The target is a reverse transcriptase RNase H-like domain-containing protein from Mytilus, possibly a single domain of it.

Target sequence: MRVIIPGRSFISYLLNIAHSVKELHHHVTLNSSCKNDLLLWHKFLDQWNGISFFIDDNIVNASDFDLYTDAASTVGFGGYFKNRWFQALWPVEMKLDTELSLSMAYMELYPIVIAAIIWGNEWSGNRILFHCDNMATVLIIKKGRSKSLEIMRLMRRLTWCSAKYNVIIYATHVAGKCNTIADALSRLQMDRSRQLCPTASVEPCHCPPHSEILWN

Starting nanobody binder, numbered sequentially along the chain: QVQLVESGGGVVQPGRSLRLSCAASGSTSDIVVMGWYRQAPGKQRELVASIYISSGIKNYADSVKGRFTISRDNSKNTMYLQMNSLKPEDTAVYYCYAYSQETDSSGNPVSSLYWGQGTQVTVSS

A model of the two together, with the target as the first chain:
């Protein structure tokens, strides 16, 4: 079995960070982007065990694991994985950011990052298919890039989880009417979510605080 | 519904102090976070300080740490921003905000963000 580094975009980001550090030594001036890249490198190296695990490209496209998430702009977000779930009202930082940016893709990426933090260690060595009803979000995940600075903060966190847990993460489009459990969770509609998934666990998974989502 | 009224802005010399107030009225029991944003001419709004109502945890922008202090008088639903050692770069319109986790008339959860109208702070060099 051939071992391949997870995601070419993560390796490219690491190389760009390394070149940015070298340039900082030559120029004496740091901008906020370079400082954030150095902080990400520091956190990665502190937790990295010095051995990479690579996932073979021949792993079946259909993941062993399906993830469903959704966002409701005036309420919150939710996610469902097997019989476990999370939901929460928007943290104030997300409401402040969406007031300024008005980006649905930003809001829909948030629960995907939450899920990767909560369940990423269980996904190790697997491909995870994220079901998303927004094509812009699907494309952002496929490319690993966006022109939005706020979206890229979320994507860097997602890339970190992918590297830390040795997980390939990809998204596919699902029609919104086929994402009913996640929709109910994003609206905190507990009676509806219980009717849709009666086998779901009694207690939710705890969502990490916003400070663990965006480190800068 | 929450209404926010700011006061305390003005024109001051560098090195002096001002105290901003933000009085909250209406359904204030659902407020989770209150804070201050500022916007200088031609710049984007930036966070200045915030306070979580239940825990009392406070956050500050790096540019104001050690100079500004956020506080709240629970009995009066009033938040304050004590601004010491003011600099010309502190010149901006200061906005109070409140973040609320409330329920609409149908019983559905809602994450609501409320803003004051802003108060001008000018630090002349």
């Amino acid at each position: 079995m051939r071992v391949i580094i997870p995601g070419r975009s993560f390796i490219s980001y690491l190389l760009n960070i390394a070149h940015s550090v070298k340039e900082l030594h030559h120029h004496v001036t740091l901008n906020s982007s370079c400082k954030n890249d150095l902080l990400l490198w520091h956190k990665f190296l502190d937790q990295w065990n010095g051995i990479s695990f690579f996932i073979d490209d021949n792993i079946v496209n259909a993941s062993d694991f399906d993830l469903y998430t959704d966002a409701a702009s005036t309420v919150g977000f939710g996610g469902y994985f097997k019989n476990r779930w999370f939901q929460a009202l928007w943290p104030v930082e997300m409401k402040l950011d969406t007031e300024l940016s008005l980006s649905m893709a930003y809001m829909e990426l948030y629960p995907i990052v939450i899920a990767a933090i909560i369940w990423g260690n269980e996904w190790s060595g697997n491909r995870i298919l994220f079901h998303c009803d927004n094509m812009a979000t699907v494309l952002i995940i496929k490319k690993g890039r966006s022109k939005s600075l706020e979206i890229m903060r979320l994507m860097r966190r997602l890339t970190w989880c992918s590297a830390k847990y040795n997980v390939i993460i990809y998204a596919t489009h699902v029609a919104g009417k086929c994402n009913t459990i996640a929709d109910a969770l994003s609206r905190l509609q507990m009676d509806r979510s219980r009717q849709l998934c009666p086998t779901a666990s009694v207690e939710p998974c705890h969502c990490p605080p916003h400070s663990e989502i965006l480190w800068n | 519904q929450v209404q926010l009224v700011e006061s305390g802005g003005g024109v001051v010399q560098p090195g002096r102090s001002l105290r901003l107030s933000c009085a909250a009225s209406g359904s204030t029991s659902d407020i989770v976070v209150m804070g201050w944003y500022r916007q200088a001419p031609g710049k984007q709004r930036e966070l200045v300080a915030s306070i979580y109502i239940s825990s009392g945890i406070k956050n500050y922008a790096d540019s104001v740490k050690g100079r500004f202090t956020i506080s709240r008088d629970n009995s009066k639903n009033t938040m304050y921003l004590q601004m010491n050692s003011l600099k010309p770069e502190d010149t901006a319109v200061y906005y109070c905000y409140a973040y609320s986790q409330e329920t609409d008339s149908s019983g559905n959860p809602v994450s609501s963000l409320y803003w004051g109208q802003g108060t001008q702070v000018t630090v002349s060099s």

All structures and binding outcomes described here are computed predictions, not measurements.

## Step 1: positions 97 and 99

Applied to this binder, swapping tyrosine 97 to valine and tyrosine 99 to glutamine is predicted to be highly detrimental to binding. In the starting CDR3 loop, Tyr97 rests on target Leu96, while Tyr99 lies against target Val92 and Lys95 and hydrogen-bonds to the Trp90 backbone. The variant has no reliable pose, perhaps because losing both rings removes too much contact surface. The starting sequence remains the working design.

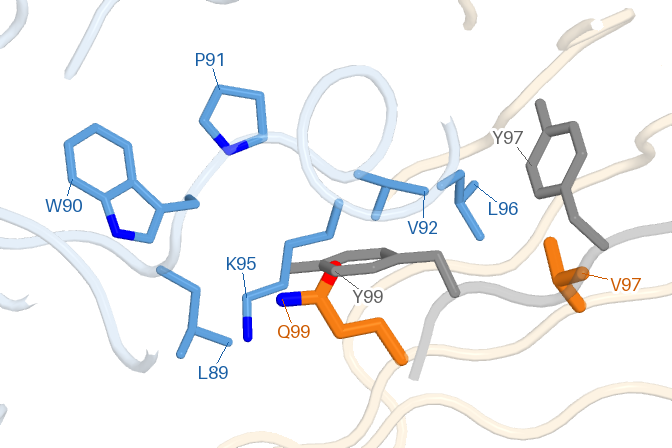
Binder swaps Tyr97 to valine and Tyr99 to glutamine near target Trp90, Val92, Lys95 and Leu96, with old side chains gray, new ones orange and target residues blue. Here and below, any dashes link polar atoms that lie close in one sampled model; the discussion ignores those that don't recur across predictions.

## Step 2: positions 99 and 111

After swapping tyrosine 99 to glutamine and serine 111 to alanine, the binder is predicted to hold the target more tightly. Gln99 sits against target Leu89 and Val92. Ala111, also in CDR3, gives up serine's bonds to the target Val75 and Trp90 backbones but keeps its own backbone bonds to Thr74 and Lys95.

The pose shifts: binder Val32 gains target Leu89 and Leu188, Tyr37 replaces Val33 on target Val92, and Tyr37 and Tyr97 leave target Leu96. The smaller side chains may permit a better seating, though neither can be credited alone. Both are kept.

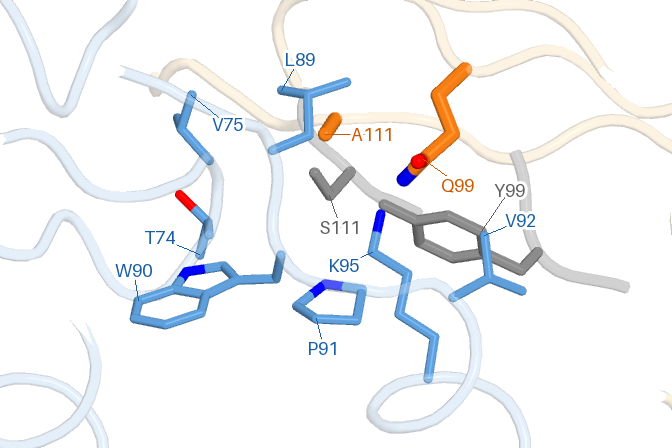
Binder swaps Tyr99 to glutamine and Ser111 to alanine near target Thr74, Leu89, Val92 and Lys95.

## Step 3: positions 28 and 54

Here threonine 28 goes to isoleucine and serine 54 to arginine, and predicted binding is enhanced. Position 28, in CDR1, makes no lasting target contact either way. In CDR2, Arg54 just reaches target Met190, where serine had no steady partner. So faint a contact does not explain the gain. Both swaps join the working design.

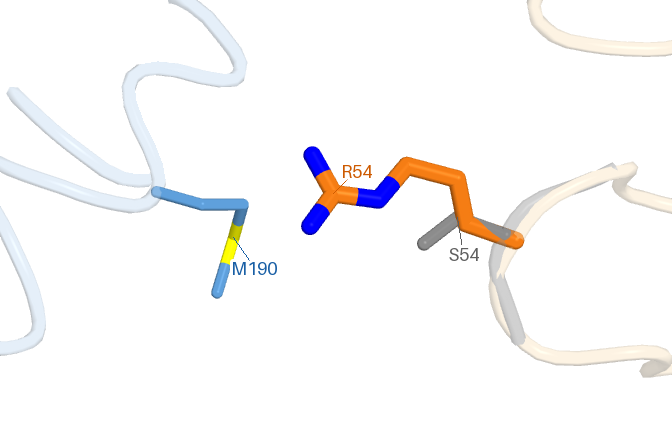
Binder swap Ser54 to arginine beside target Met190.

## Step 4: position 33

Swapping valine 33 to methionine in CDR1 is predicted to harm binding severely. Valine only grazes target Leu89, whereas methionine presses against it. Binder Tyr52 also gains Leu89, and Gln99 bonds to target Lys95. However, three binder contacts disappear: Val32 with target Leu188, Tyr52 with Ala88, and Ser55 with Pro204. The longer side chain seems to displace its neighbors, so Val33 stays.

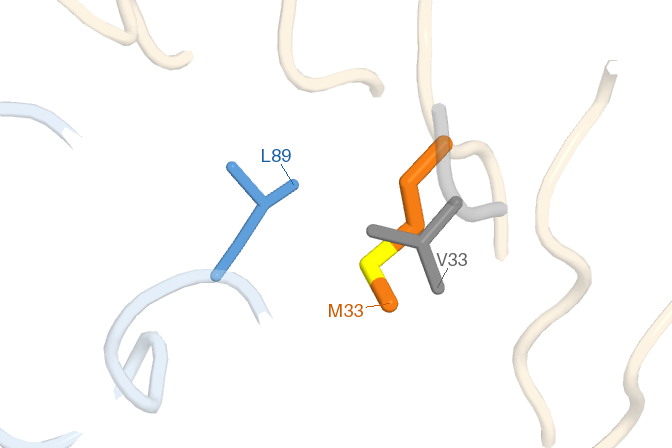
Binder swap Val33 to methionine beside target Leu89.

## Step 5: positions 59 and 99

After swapping asparagine 59 to isoleucine and glutamine 99 to methionine, the binder's predicted hold is much looser than the working design's. Asn59, in CDR2, lies against target His206 and hydrogen-bonds to it, while Gln99 contacts target Leu89 and Val92. Both polar amides give way to hydrophobic groups, and no dependable pose emerges. Either loss could be responsible, and neither swap is kept.

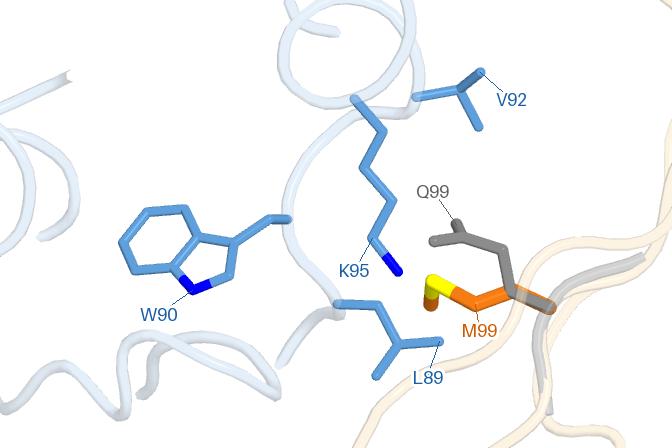
Binder swap Gln99 to methionine, overlaid on the working design's pose near target Leu89, Trp90, Val92 and Lys95.

## Step 6: positions 52 and 112

This step takes tyrosine 52 to aspartate and serine 112 to arginine, and predicted binding is greatly diminished. Tyr52, in CDR2, covers target Ala88 and bonds to the Leu89 backbone; Ser112, in CDR3, merely brushes target Lys95. The variant cannot be placed with confidence. Aspartate probably lacks the ring's reach, and arginine may put a positive charge too near Lys95. Both are dropped.

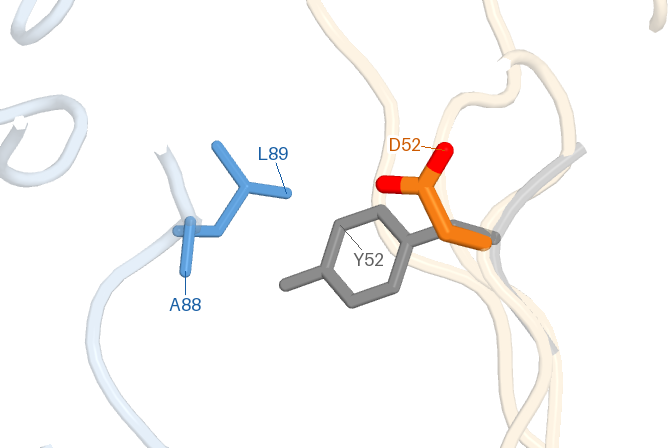
Binder swap Tyr52 to aspartate, overlaid on the working design's pose near target Ala88 and Leu89.

## Step 7: positions 52 and 99

In this binder, swapping tyrosine 52 to valine and glutamine 99 to tryptophan is predicted to be very damaging to binding. Again there is no trustworthy pose. Valine cannot supply tyrosine's side-chain bond to the target Leu89 backbone, and tryptophan may crowd the space glutamine occupies by target Leu89 and Val92. The effects cannot be separated, and the working design stands.

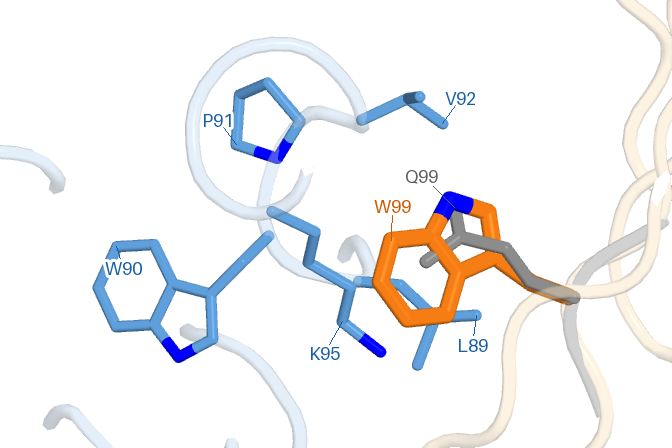
Binder swap Gln99 to tryptophan, overlaid on the working design's pose near target Leu89, Trp90, Val92 and Lys95.

## Step 8: position 99

After swapping glutamine 99 to leucine, the binder is expected to hold on far more loosely. Leucine might seem a natural partner for the hydrophobic target residues Leu89 and Val92, yet this single swap leaves no credible pose. The site apparently needs glutamine's unbranched shape or its polar tip, as the target's Trp90 backbone and Lys95 are nearby. Gln99 stays.

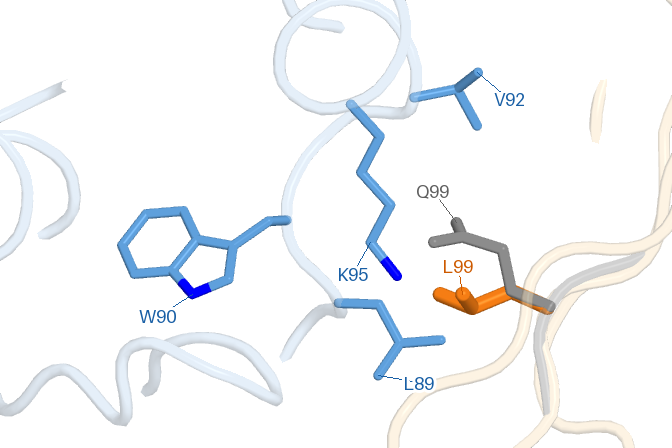
Binder swap Gln99 to leucine, overlaid on the working design's pose near target Leu89, Trp90, Val92 and Lys95.

## Step 9: position 101

Here glutamine 101 in CDR3 goes to leucine, and computed binding is enhanced. The binder trades a hydrogen bond to the target Arg187 backbone for hydrophobic contact with target Val75. Nearby, Gln99 gains bonds to the target Trp90 backbone and Lys95, and Ala111 settles against target Leu89. Leucine appears to seat the loop more snugly, and it enters the working design.

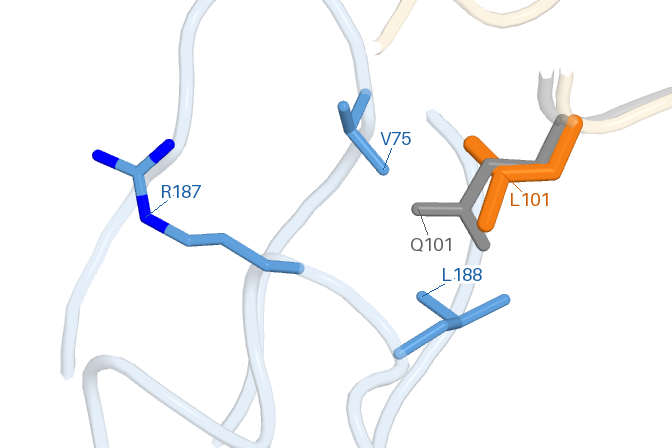
Binder swap Gln101 to leucine near target Val75, Arg187 and Leu188.

## Step 10: positions 32 and 55

Swapping valine 32 to lysine and serine 55 to isoleucine is predicted to be detrimental to binding. In CDR1, Lys32 keeps valine's contact with target Leu188 but loses Leu89; in CDR2, Ile55 touches target Pro204 as serine does. Binder Val33 picks up Leu89, but Ala111 leaves it, and Asn59 loses a bond to the target Cys207 backbone. A charge may sit poorly beside two leucines, though isoleucine could share the blame. Neither swap is retained.

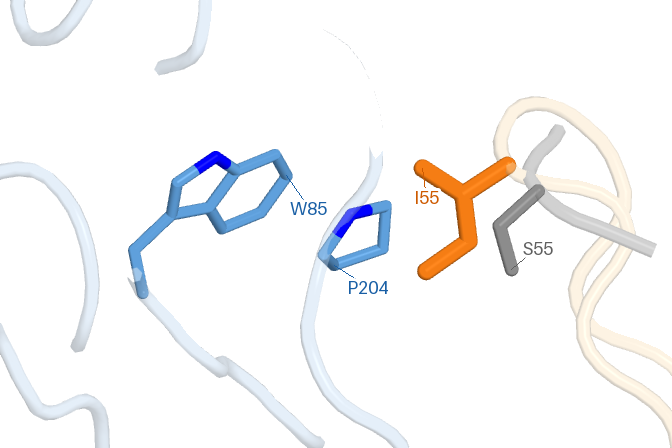
Binder swap Ser55 to isoleucine near target Trp85 and Pro204.

## Step 11: positions 54 and 112

After swapping arginine 54 to serine and serine 112 to asparagine, the binder's predicted hold is about as tight as the working design's. The light touch on target Met190 disappears, and Asn112 skims target Lys95 just as serine does. Both positions look peripheral, which casts doubt on arginine as the source of the gain in step 3. The working design is unchanged.

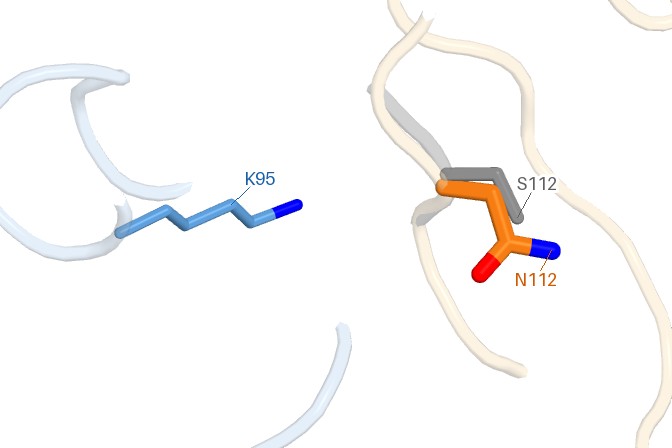
Binder swap Ser112 to asparagine beside target Lys95.

## Step 12: positions 52 and 111

This step takes tyrosine 52 to tryptophan and alanine 111 to serine, and predicted binding falls sharply. Trp52 still covers target Ala88 but loses the bond to the Leu89 backbone. Ser111 adds side-chain bonds to target Thr74 and Lys95 while leaving Leu89. In CDR2, Ser55, Lys58 and Asn59 lose links to target Pro204, His206 and Cys207, respectively, suggesting that the larger ring dislodges this loop. Both swaps are discarded.

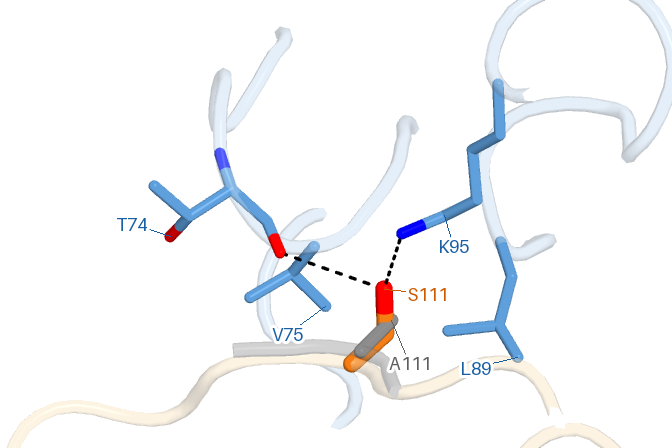
Binder swap Ala111 to serine near target Thr74, Val75, Leu89 and Lys95.

## Step 13: positions 54 and 55

Applied together, the swaps of arginine 54 to asparagine and serine 55 to alanine are predicted to weaken binding. Neither new residue has a steady partner, so the contacts with target Met190 and Pro204 vanish. Binder Asn59 also loses its bond to target Cys207, and Ala111 its contact with target Leu89. Since step 11 tolerates losing arginine, Ala55 is the likelier cause, though this is unproven. The pair is set aside.

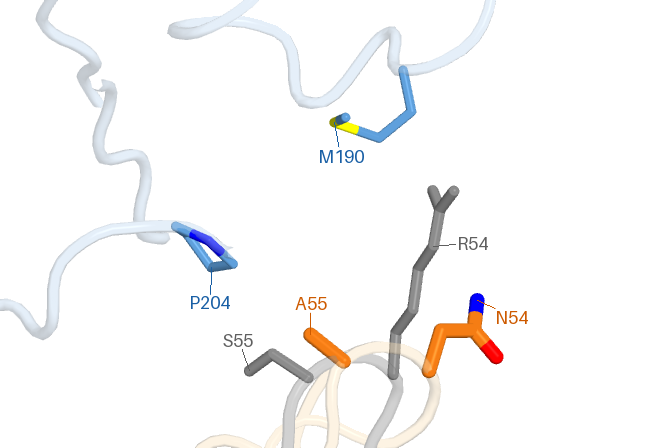
Binder swaps Arg54 to asparagine and Ser55 to alanine near target Met190 and Pro204.

## Step 14: position 57

After swapping isoleucine 57 to valine in CDR2, the binder is expected to hold on more loosely. Isoleucine spans target Pro204 and His206, whereas valine, one carbon shorter, reaches only His206. Binder Asn59 loses its bond to target Cys207, and Gln99 loses target Val92 and the Trp90 bond. That one carbon seems to help position the wider interface, so Ile57 stays.

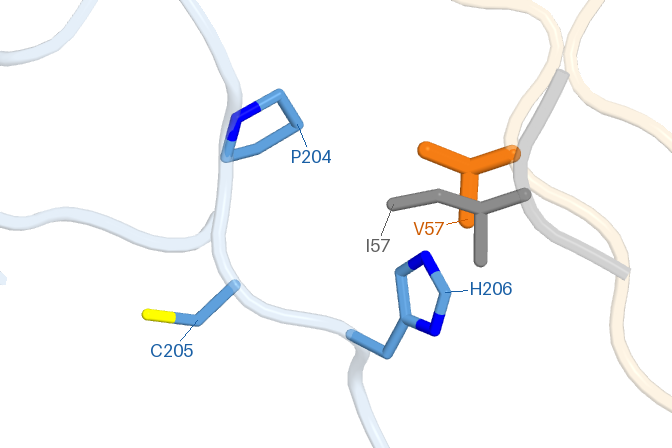
Binder swap Ile57 to valine near target Pro204, Cys205 and His206.

## Step 15: position 99

Here glutamine 99 goes to histidine, and predicted binding is diminished. Histidine keeps the contact with target Leu89 and the bond to Lys95, but misses Val92 and the Trp90 backbone. The links from binder Asn59 to target Cys207 and from Ala111 to Leu89 also lapse. A rigid polar ring apparently does only part of the flexible amide's job. Gln99 remains.

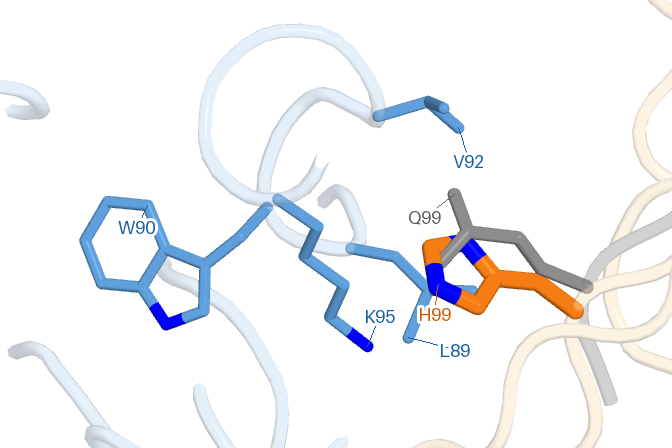
Binder swap Gln99 to histidine near target Leu89, Trp90, Val92 and Lys95.

## Step 16: position 111

On its own, swapping alanine 111 to serine is predicted to be roughly neutral for binding. Serine preserves alanine's contacts and adds bonds to the target Thr74 backbone and Lys95, while binder Gln99 loses its own bond to Lys95. These changes may cancel. The result points to Trp52 as the main cause of the loss in step 12. The working design keeps Ala111.

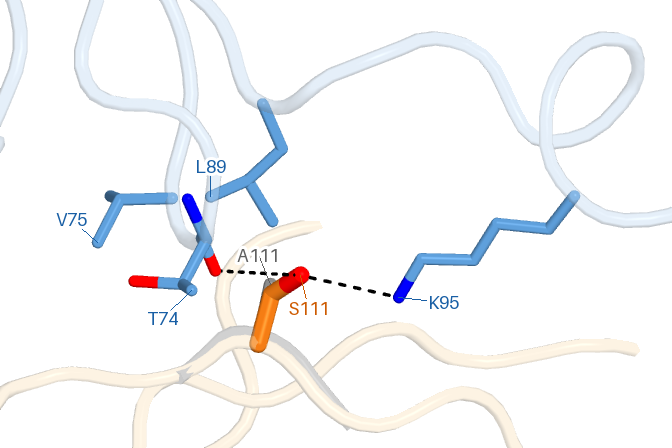
Binder swap Ala111 to serine near target Thr74, Val75, Leu89 and Lys95.

## Step 17: position 110

After swapping valine 110 to glycine in CDR3, the binder's predicted hold is looser. Valine rests on target Thr74, while glycine only grazes Thr74 and Val75. Binder Val32, Ser55 and Asn59 also lose their links to target Leu188, Pro204 and Cys207, respectively. Removing the side chain probably costs both contact and loop stiffness, so Val110 stays.

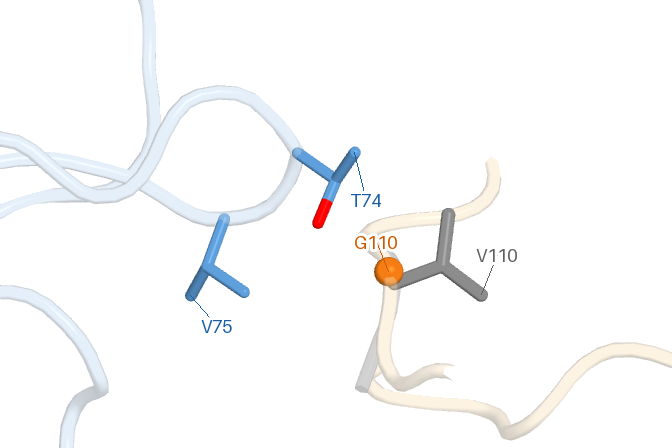
Binder swap Val110 to glycine near target Thr74 and Val75.

## The final design and what the target favors

The best design is the one reached in step 9, carrying Ile28, Arg54, Gln99, Leu101 and Ala111. It has a confidently modelled interface and is predicted to bind far better than the start.

Final sequence: QVQLVESGGGVVQPGRSLRLSCAASGSISDIVVMGWYRQAPGKQRELVASIYIRSGIKNYADSVKGRFTISRDNSKNTMYLQMNSLKPEDTAVYYCYAQSLETDSSGNPVASLYWGQGTQVTVSS

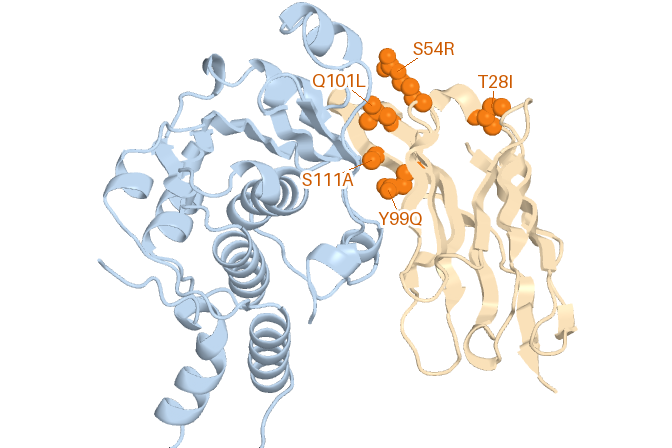
The final complex, with the target pale blue, the binder pale orange and side chains that differ from the start as orange spheres.

In CDR3, the predictions favor glutamine at 99, lying against target Leu89 and Val92 while bonding to the Trp90 backbone and Lys95. They favor hydrophobic Leu101 on target Val75 and Val110 on target Thr74, with a small alanine or serine at 111, whose backbone bonds to Thr74 and Lys95. Binder Tyr37, Tyr97, Leu113 and Trp115 surround target Val92.

In CDR1, compact valines are preferred at 32 and 33, with Val32 contacting target Leu89 and Leu188. In CDR2, the predictions favor Tyr52 against target Ala88 and the Leu89 backbone, and Ser55, Ile57 and Asn59 along the target loop from Pro204 to Pro209. The bond from Asn59 to target Cys207 is lost in many weaker variants. Binder Lys65 forms a salt bridge with target Glu212, although the like-charged binder Asp62 lies close by.

The swaps to avoid, on these predictions, are methionine at 33, leucine or histidine at 99, and trimming the side chain at 57 or 110. Replacing Tyr52 also looks risky, though it is tested only alongside other swaps. Positions 54 and 112 appear to allow some latitude.